The target was an immunity protein from Pseudomonas: MSYLESVIINEPIADVLTAFIPRVPYQTIDYLYVQFKFEVIANGELIEVYKQLFKDGVFVKNEKGQPMKGPNWSVPDFVTLNKYRADTLDTPSNPV

The starting antibody Fv (heavy chain H: and light chain L:, each numbered sequentially; target residues carry no prefix): VH: EVQLVQSGPELKKPGASVKVSCKASGYTYTHYLFNWVRQAPGQGLEWMGWISSVEDDTTYADDFKGRFVFSLDTSVSTAYLQISSLKAEDTAVYYCERLGPPSNWGQGTLVTVSS VL: DIQVTQSPSSLSASVGDRVTITCITSTDPLSILNWYQQKPGKVPKLLISGASRLQPGVPSRFSGSGSGTDFTLTISSLQPEDVATYYCLQLYLDLLTFGQGTKVEIK

Predicted structure:
Amino acid sequence: MSYLESVIINEPIADVLTAFIPRVPYQTIDYLYVQFKFEVIANGELIEVYKQLFKDGVFVKNEKGQPMKGPNWSVPDFVTLNKYRADTLDTPSNPV
Amino acid sequence: EVQLVQSGPELKKPGASVKVSCKASGYTYTHYLFNWVRQAPGQGLEWMGWISSVEDDTTYADDFKGRFVFSLDTSVSTAYLQISSLKAEDTAVYYCERLGPPSNWGQGTLVTVSS
Amino acid sequence: DIQVTQSPSSLSASVGDRVTITCITSTDPLSILNWYQQKPGKVPKLLISGASRLQPGVPSRFSGSGSGTDFTLTISSLQPEDVATYYCLQLYLDLLTFGQGTKVEIK
């Protein structure tokens, strides 16, 4: 199971979005949920959580309307705990 | 059941424009992500880009930046591909795809560009 | 810079043979690889998502493996209905890239 698949399946939606946006755009994360956890898309959960993250100050938009880290952004636990790091997955790399 | 139905074949002259439609039916969700894929006669598949209903997010593959424009009308569940300044090398079948369980492809739209 | 190299470009095998198709990418592990089948005259069909996740209704003789930059589609026992062109598709960030395709034929 790849790093992205493991994260999509196992982590809360808010943490996935927080960890990857803006480097991985929203539509890519949407596409990953369609492939690996379709109920998130079917129930409208992804877009609702994304909008809430803006309301919470985790993300803000720049002058061009693009998302960027906001004042309340913080790194999710699965990143700081190195939960899916190389020593525990099939294809080790240096994740961000 | 979910279906993607594309507009019919087009015969165009160089320099003209074409607009291909891709209508989703049987799908009750308002969130749409559509891929556009080109296949020239006898050739492989080329990803052209995608469009999402979220904030009009559109990505074009490098070879499709310029004359190719995606749009989406969520009120009628329809994605559009517009090609301007048509060239002979634009002759191809154009597919729309929406990934999901199961993956859905439109039937393809043949666009032929000849003088 | 995203390059997806698929090999072989074509192959011919007998019914019952094991067939292996390889897809090599030039990008890092923040990518997802899918496999598609296109039978002659038909629209493409997703077989495998995420390198190894078999799609519903796809026969169990199809399998996918690999990670990082090396990925393999295997048909354990080739059947006549498997005559098709097979494509890998790499997702990296917001870009999708098809391999050039592998045409599979029966001897």

All structures were computed, and every statement about binding rests on a prediction, not a measurement.

The first candidate carried L:L93F in CDR-L3, where leucine lay against R23 and V24 and hydrogen-bonded to T28 through its backbone. The mutation was expected to reduce affinity. Phenylalanine kept V24 and the bond but lost R23, and L:L30 left Y3, suggesting that the ring fitted this edge poorly.

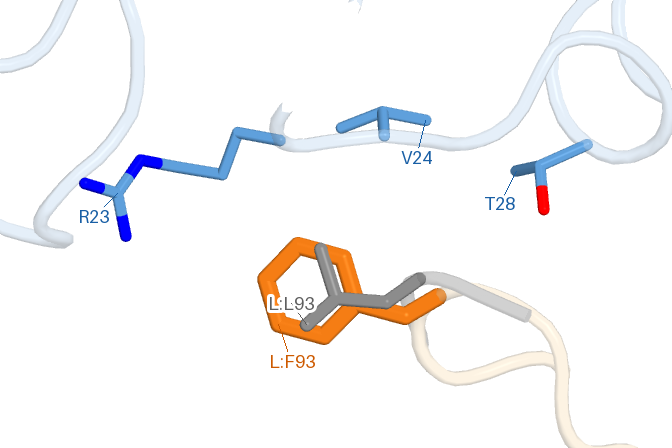
L:L93F near R23, V24 and T28, with the old side chain gray, the new one orange and target residues blue. In every panel, a dashed line is a polar contact in that particular model; only those that persist from model to model count as bonds in the text.

H:Y29G + H:W50F altered a CDR-H1 tyrosine resting on F38 and A42 and a CDR-H2 tryptophan covering Q27, T28 and Y31. A large reduction in affinity was predicted, and the complex could not be modelled reliably. Both mutations removed aromatic surface, and either could have been responsible.

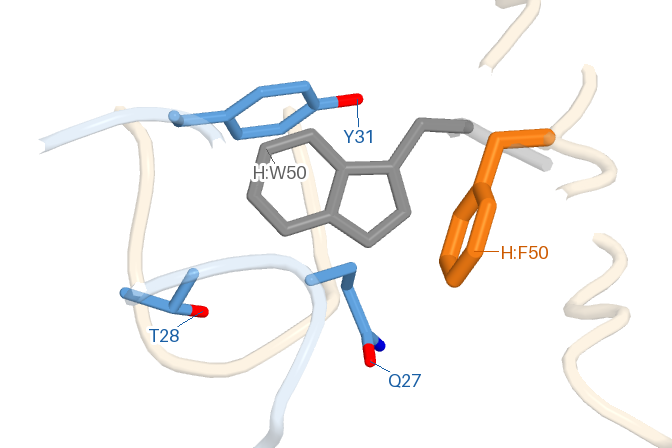
H:W50F beside Q27, T28 and Y31.

In CDR-H3, H:L99W replaced a leucine lying against Y31, V34 and Q35 on a target helix. This was expected to reduce affinity. Tryptophan lost V34, and L:L91 parted from L32, so the indole was probably too bulky for the site.

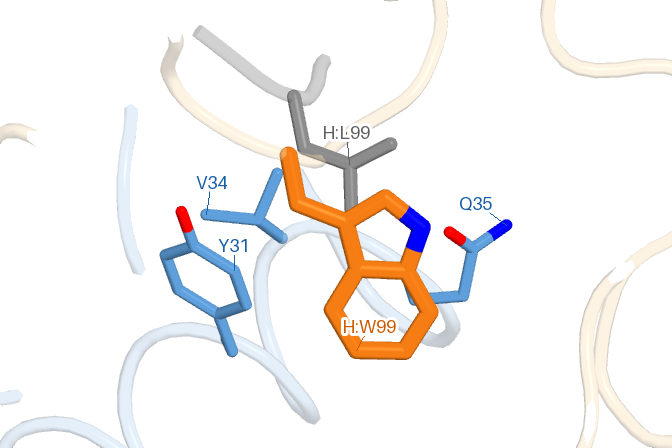
H:L99W with Y31, V34 and Q35.

The next candidate was H:L33T + H:E55D + H:L99F + L:L96W. All three leucines touched Y31, while the CDR-H2 glutamate grazed Y50, K61 and G65. Predicted affinity fell sharply, and no dependable pose emerged. Rebuilding so much around Y31 may have spoiled the fit, though no single mutation could be blamed.

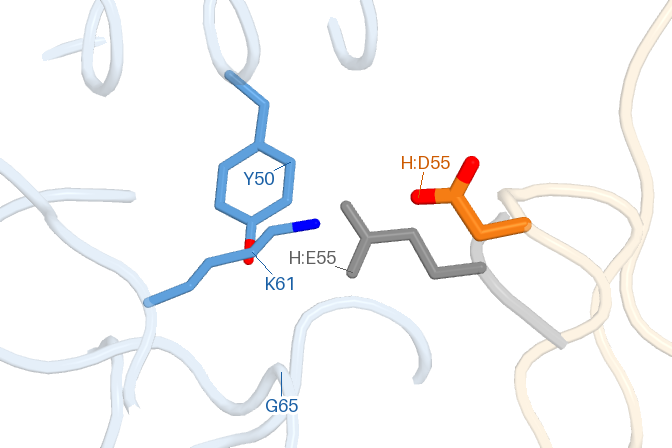
H:E55D near Y50, K61 and G65.

H:L99I changed only the branching of the side chain facing Y31, V34 and Q35. It was expected to enhance affinity, and this candidate became the working design. Isoleucine kept Y31 and V34 and released Q35, while L:N34 gained a hydrogen bond to Y31 and L:S67 reached D90. A compact, β-branched side chain apparently let the neighbors settle against the helix.

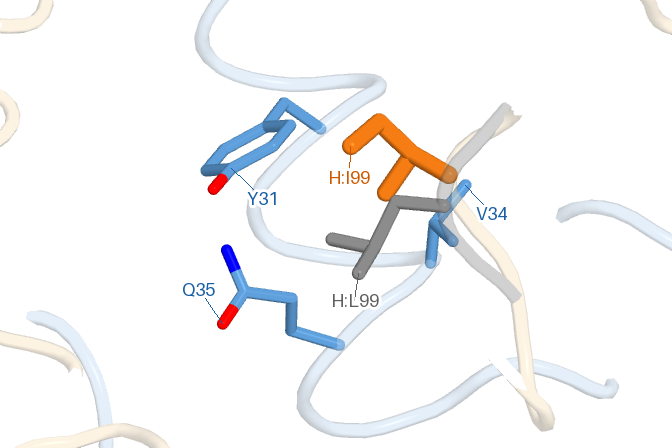
H:L99I with Y31, V34 and Q35.

H:Y29F + H:H31K + H:G100L + L:S31E followed. The tyrosine rested on F38, the histidine hydrogen-bonded to D30 and touched I41, and the glycine and serine skimmed V34 and L4, respectively. The set was expected to reduce affinity greatly and gave no trustworthy structure. Crowding at the former glycine was one possible cause.

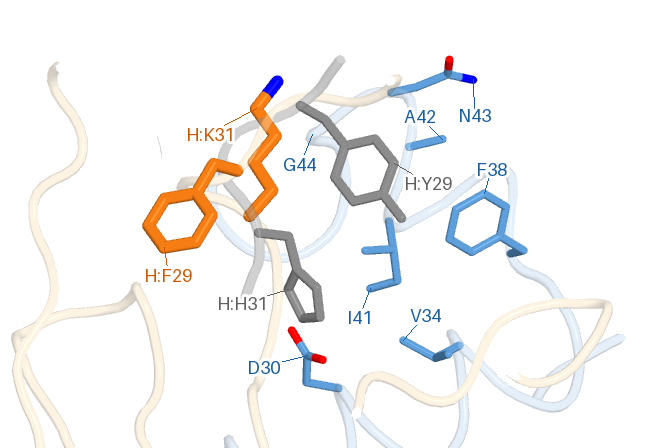
H:H31K and H:Y29F near D30, F38, I41 and A42.

L:R53H + L:L93N exchanged a CDR-L2 arginine, salt-bridged to E5 and lying on F36, and the leucine whose backbone bound T28. Lower affinity was predicted. Asparagine preserved the backbone bond, but histidine left F36 and only brushed E5. Being shorter and mostly uncharged, it was the likelier culprit.

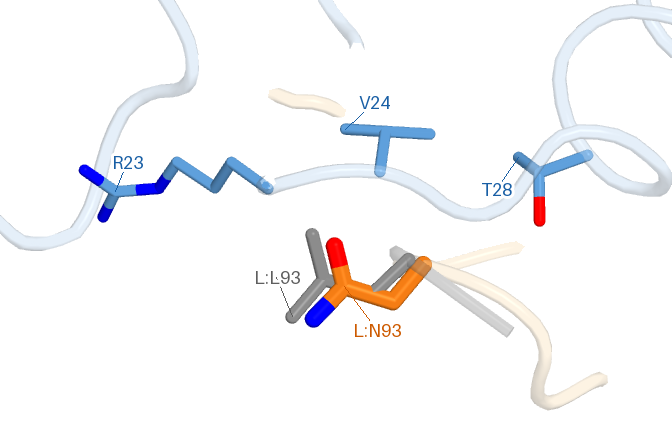
L:L93N beside R23, V24 and T28.

H:Y32R replaced a CDR-H1 tyrosine that had no persistent target contact. Affinity was expected to stay about the same. Arginine found no lasting partner either, which probably explained the indifference, and the working design kept tyrosine.

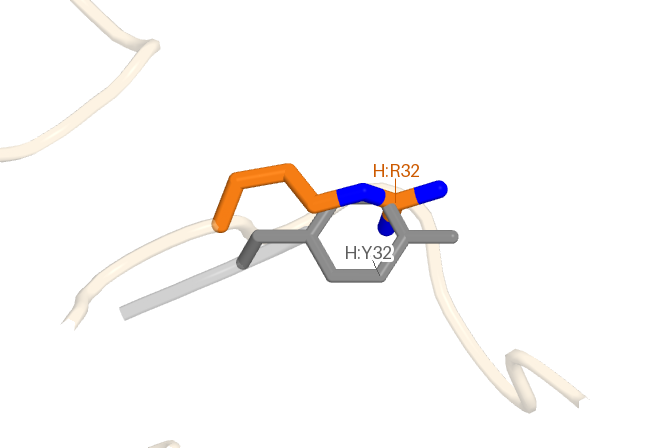
H:Y32R, with no target residue close enough to draw.

In H:L33I + H:T59I + L:I32T + L:L96F, the original residues respectively lay against Y31, grazed Q27, packed against L4 and F36, and grazed Y31. The combination was expected to reduce affinity substantially. H:I33 added D30 and L:F96 pressed on Y31, but L:T32 barely reached L4, L32 and F36, and L:N34 lost its bond to Q35. A small polar residue facing that hydrophobic patch plausibly contributed.

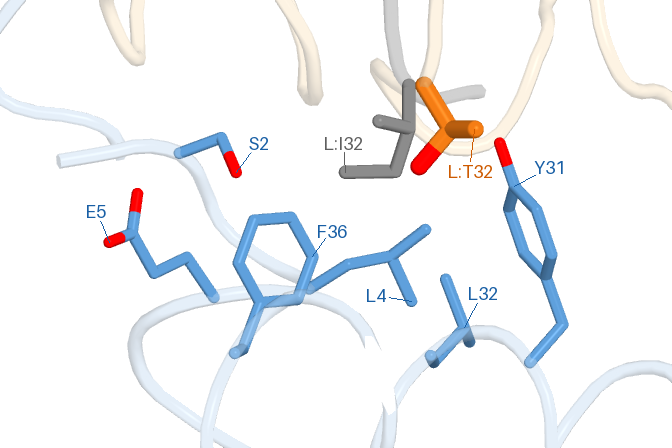
L:I32T facing L4, L32 and F36.

L:I32L + L:L91V altered the CDR-L1 isoleucine on L4 and F36 and a CDR-L3 leucine spanning T28, Y31 and L32. A reduction in affinity was expected. The new leucine added target L32, but valine held only Y31; the pose shifted, breaking the L:L30–Y3 contact and the L:N34–Q35 bond. Valine may have been too short to fill the site.

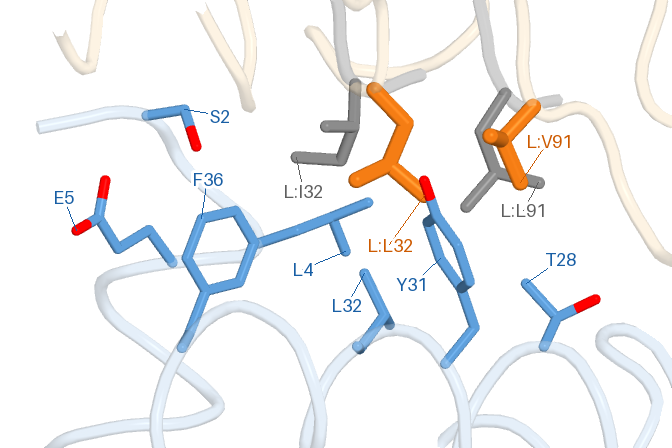
L:I32L and L:L91V among L4, T28, Y31, L32 and F36.

L:L93I + L:D94G changed the leucine bonded to T28 and the adjacent aspartate, which rested on P25. Together they were expected to reduce affinity markedly. Isoleucine only skimmed R23 and T28, the backbone bond passed to the glycine, and the P25 contact vanished. β-Branching beside a flexible glycine may have reshaped the loop.

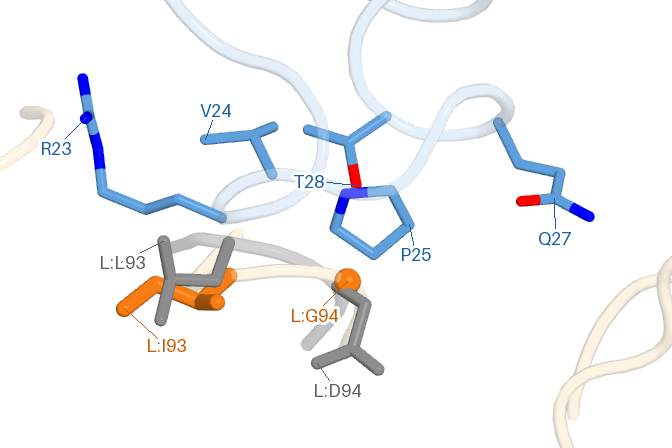
L:L93I and L:D94G near R23, P25 and T28.

L:L30Y + L:D94S replaced the CDR-L1 leucine touching Y3 and the aspartate on P25. Predicted affinity was essentially unchanged, and neither mutation was retained. Serine kept P25, and tyrosine spread across Y3, L4, F20 and R23, although L:S67 left D90. The contacts did not explain why the wider coverage brought no gain.

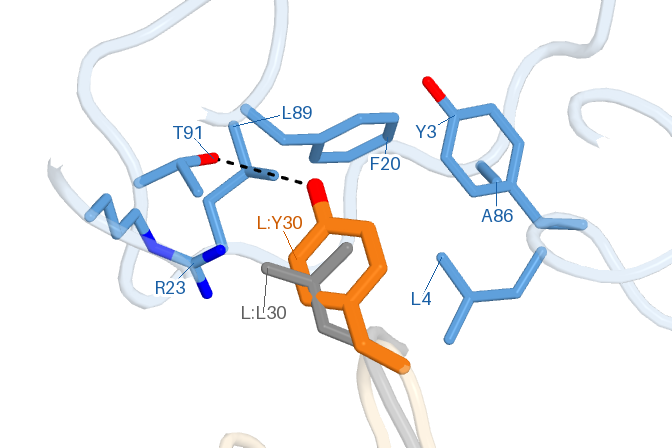
L:L30Y with Y3, L4, F20 and R23.

Next came H:V54I + L:P29I + L:I32L + L:L91F. The valine had touched Y26 and I47, the proline P92, the isoleucine L4 and F36, and the leucine T28, Y31 and L32. A steep drop in affinity was predicted, with the binder's placement uncertain. Phenylalanine might have overfilled the space beside Y31, but its effect was not isolated.

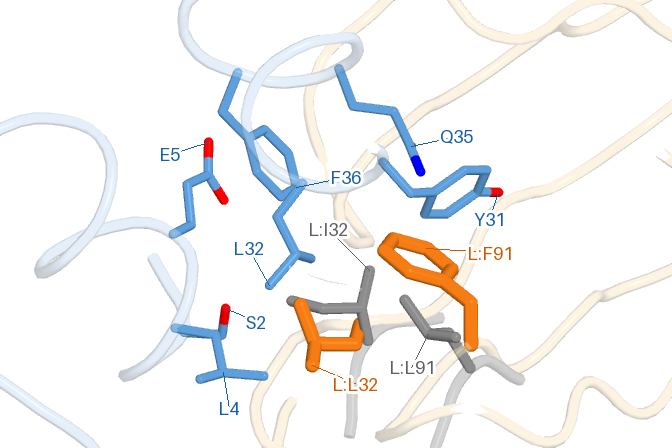
L:I32L and L:L91F laid onto the working design's pose, near L4, Y31, L32 and F36.

L:S49G + L:Y92E involved a framework serine grazing Q35 and F36 and a CDR-L3 tyrosine grazing R23. The pair was expected to reduce affinity. Glycine stayed marginally near Q35, and glutamate formed no stable contact, even with R23. Such faint contacts explained little; the original residues may have supported the loops.

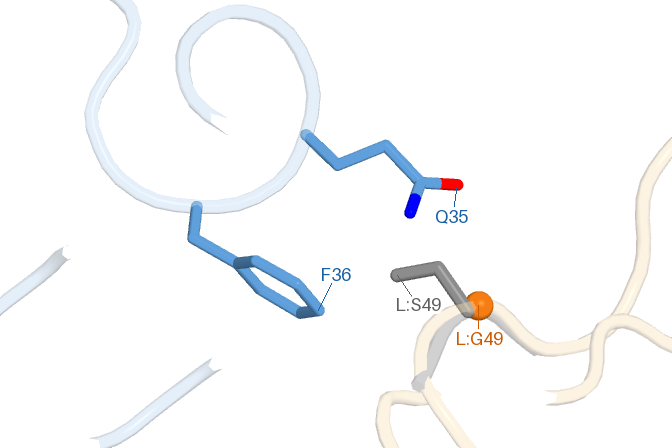
L:S49G beside Q35 and F36.

H:E55D was then tried alone, on a glutamate that now lay against Y26. Affinity was expected to decline. Aspartate kept the charge but, a methylene shorter, only brushed Y26 and Q27, and L:S67 lost D90. The likely cost was packing on Y26 with nothing to replace it.

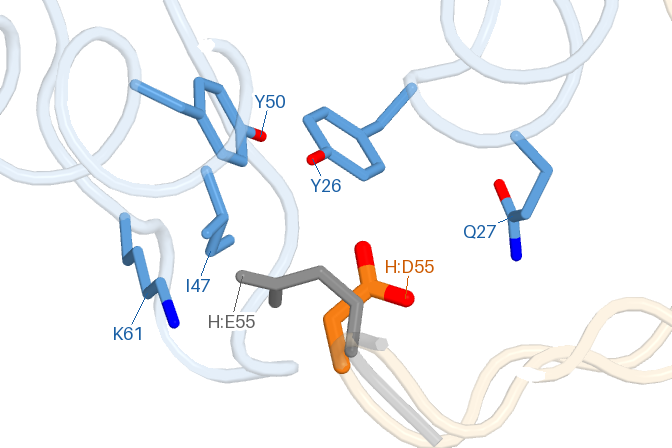
H:E55D near Y26, Q27, Y50 and K61.

H:D57Q + L:P29D replaced a CDR-H2 aspartate hydrogen-bonded to Q27 and the CDR-L1 proline on P92. This candidate was expected to enhance affinity greatly and became the working design. Glutamine touched Q27 without the bond, while L:D29 lay against Y3 and formed a salt bridge with R85. L:D28 also paired with R23, and H:E55 reached I47. Matching acidic side chains to target arginines seemed the best explanation, though the mutations were not tested separately. L:S67 again left D90, so that contact appeared dispensable.

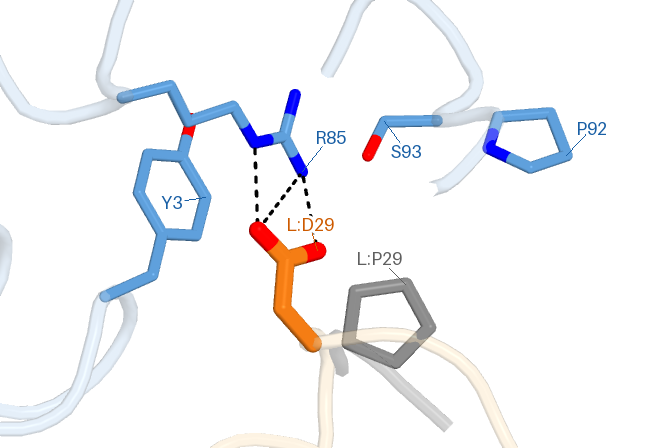
L:P29D with Y3, R85, P92 and S93.

In H:Y32R + H:S52I + H:E55D + H:P101K, the tyrosine and serine had no steady partners, the glutamate touched Y26 and I47, and the CDR-H3 proline rested on F38. The set was expected to enhance affinity and was carried forward. H:R32 formed a salt bridge with D30, while H:H31 gave up its bond there. H:I52 covered Y26, and H:D55 hydrogen-bonded to Y50 and paired with K61. H:K101 kept F38 and bonded to the backbone of Q35, although the L:D28–R23 bridge was lost. Neither H:Y32R nor H:E55D had helped alone, so context probably mattered: isoleucine may have supplied the Y26 packing that aspartate could not. No mutation could be credited individually.

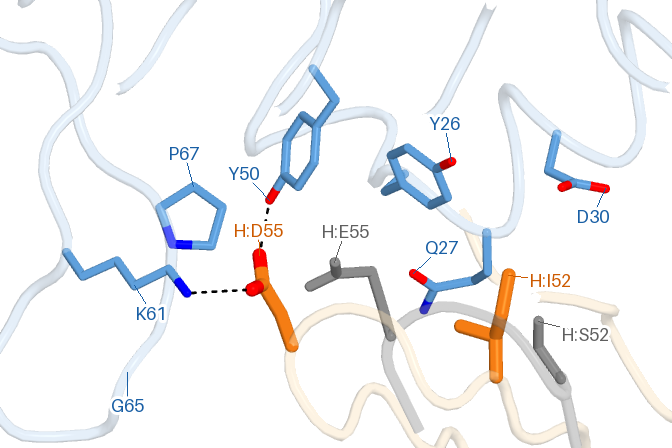
H:E55D and H:S52I near Y26, Y50 and K61.

That candidate was the best overall, with a confidently modelled interface and a predicted affinity far above the starting design's. It carried H:Y32R + H:S52I + H:E55D + H:D57Q + H:L99I + H:P101K + L:P29D.

Final sequence: VH: EVQLVQSGPELKKPGASVKVSCKASGYTYTHRLFNWVRQAPGQGLEWMGWIISVDDQTTYADDFKGRFVFSLDTSVSTAYLQISSLKAEDTAVYYCERIGKPSNWGQGTLVTVSS VL: DIQVTQSPSSLSASVGDRVTITCITSTDDLSILNWYQQKPGKVPKLLISGASRLQPGVPSRFSGSGSGTDFTLTISSLQPEDVATYYCLQLYLDLLTFGQGTKVEIK

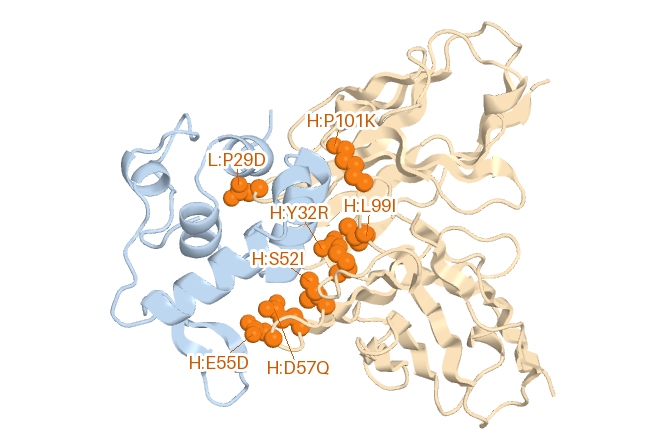
The final complex, with the target pale blue, the binder pale orange and the mutated side chains as orange spheres.

The predictions favored a closely fitted hydrophobic center around target Y31: isoleucine at H:99, tryptophan at H:50, and leucines at H:33, L:91 and L:96. Beside it, L:I32 covered L4, L32 and F36, and H:I52 and H:V54 covered Y26. Hydrogen bonds came from L:N34 to Y31 and Q35, and from the L:L93 backbone to T28.

Around this center they favored complementary charges: aspartates at L:29 and H:55 for R85 and K61, and arginines at H:32 and L:53 for D30 and E5, with H:K101 reaching the Q35 backbone. Most of this evidence came from combined mutations.

They disfavored large aromatics at H:99 and L:93, and shortening H:55 without other cover for Y26. Less certainly, they argued against shrinking H:50, L:32 or L:91, removing the charge at L:53, placing glycine at L:94, or rebuilding several neighbors of Y31 at once.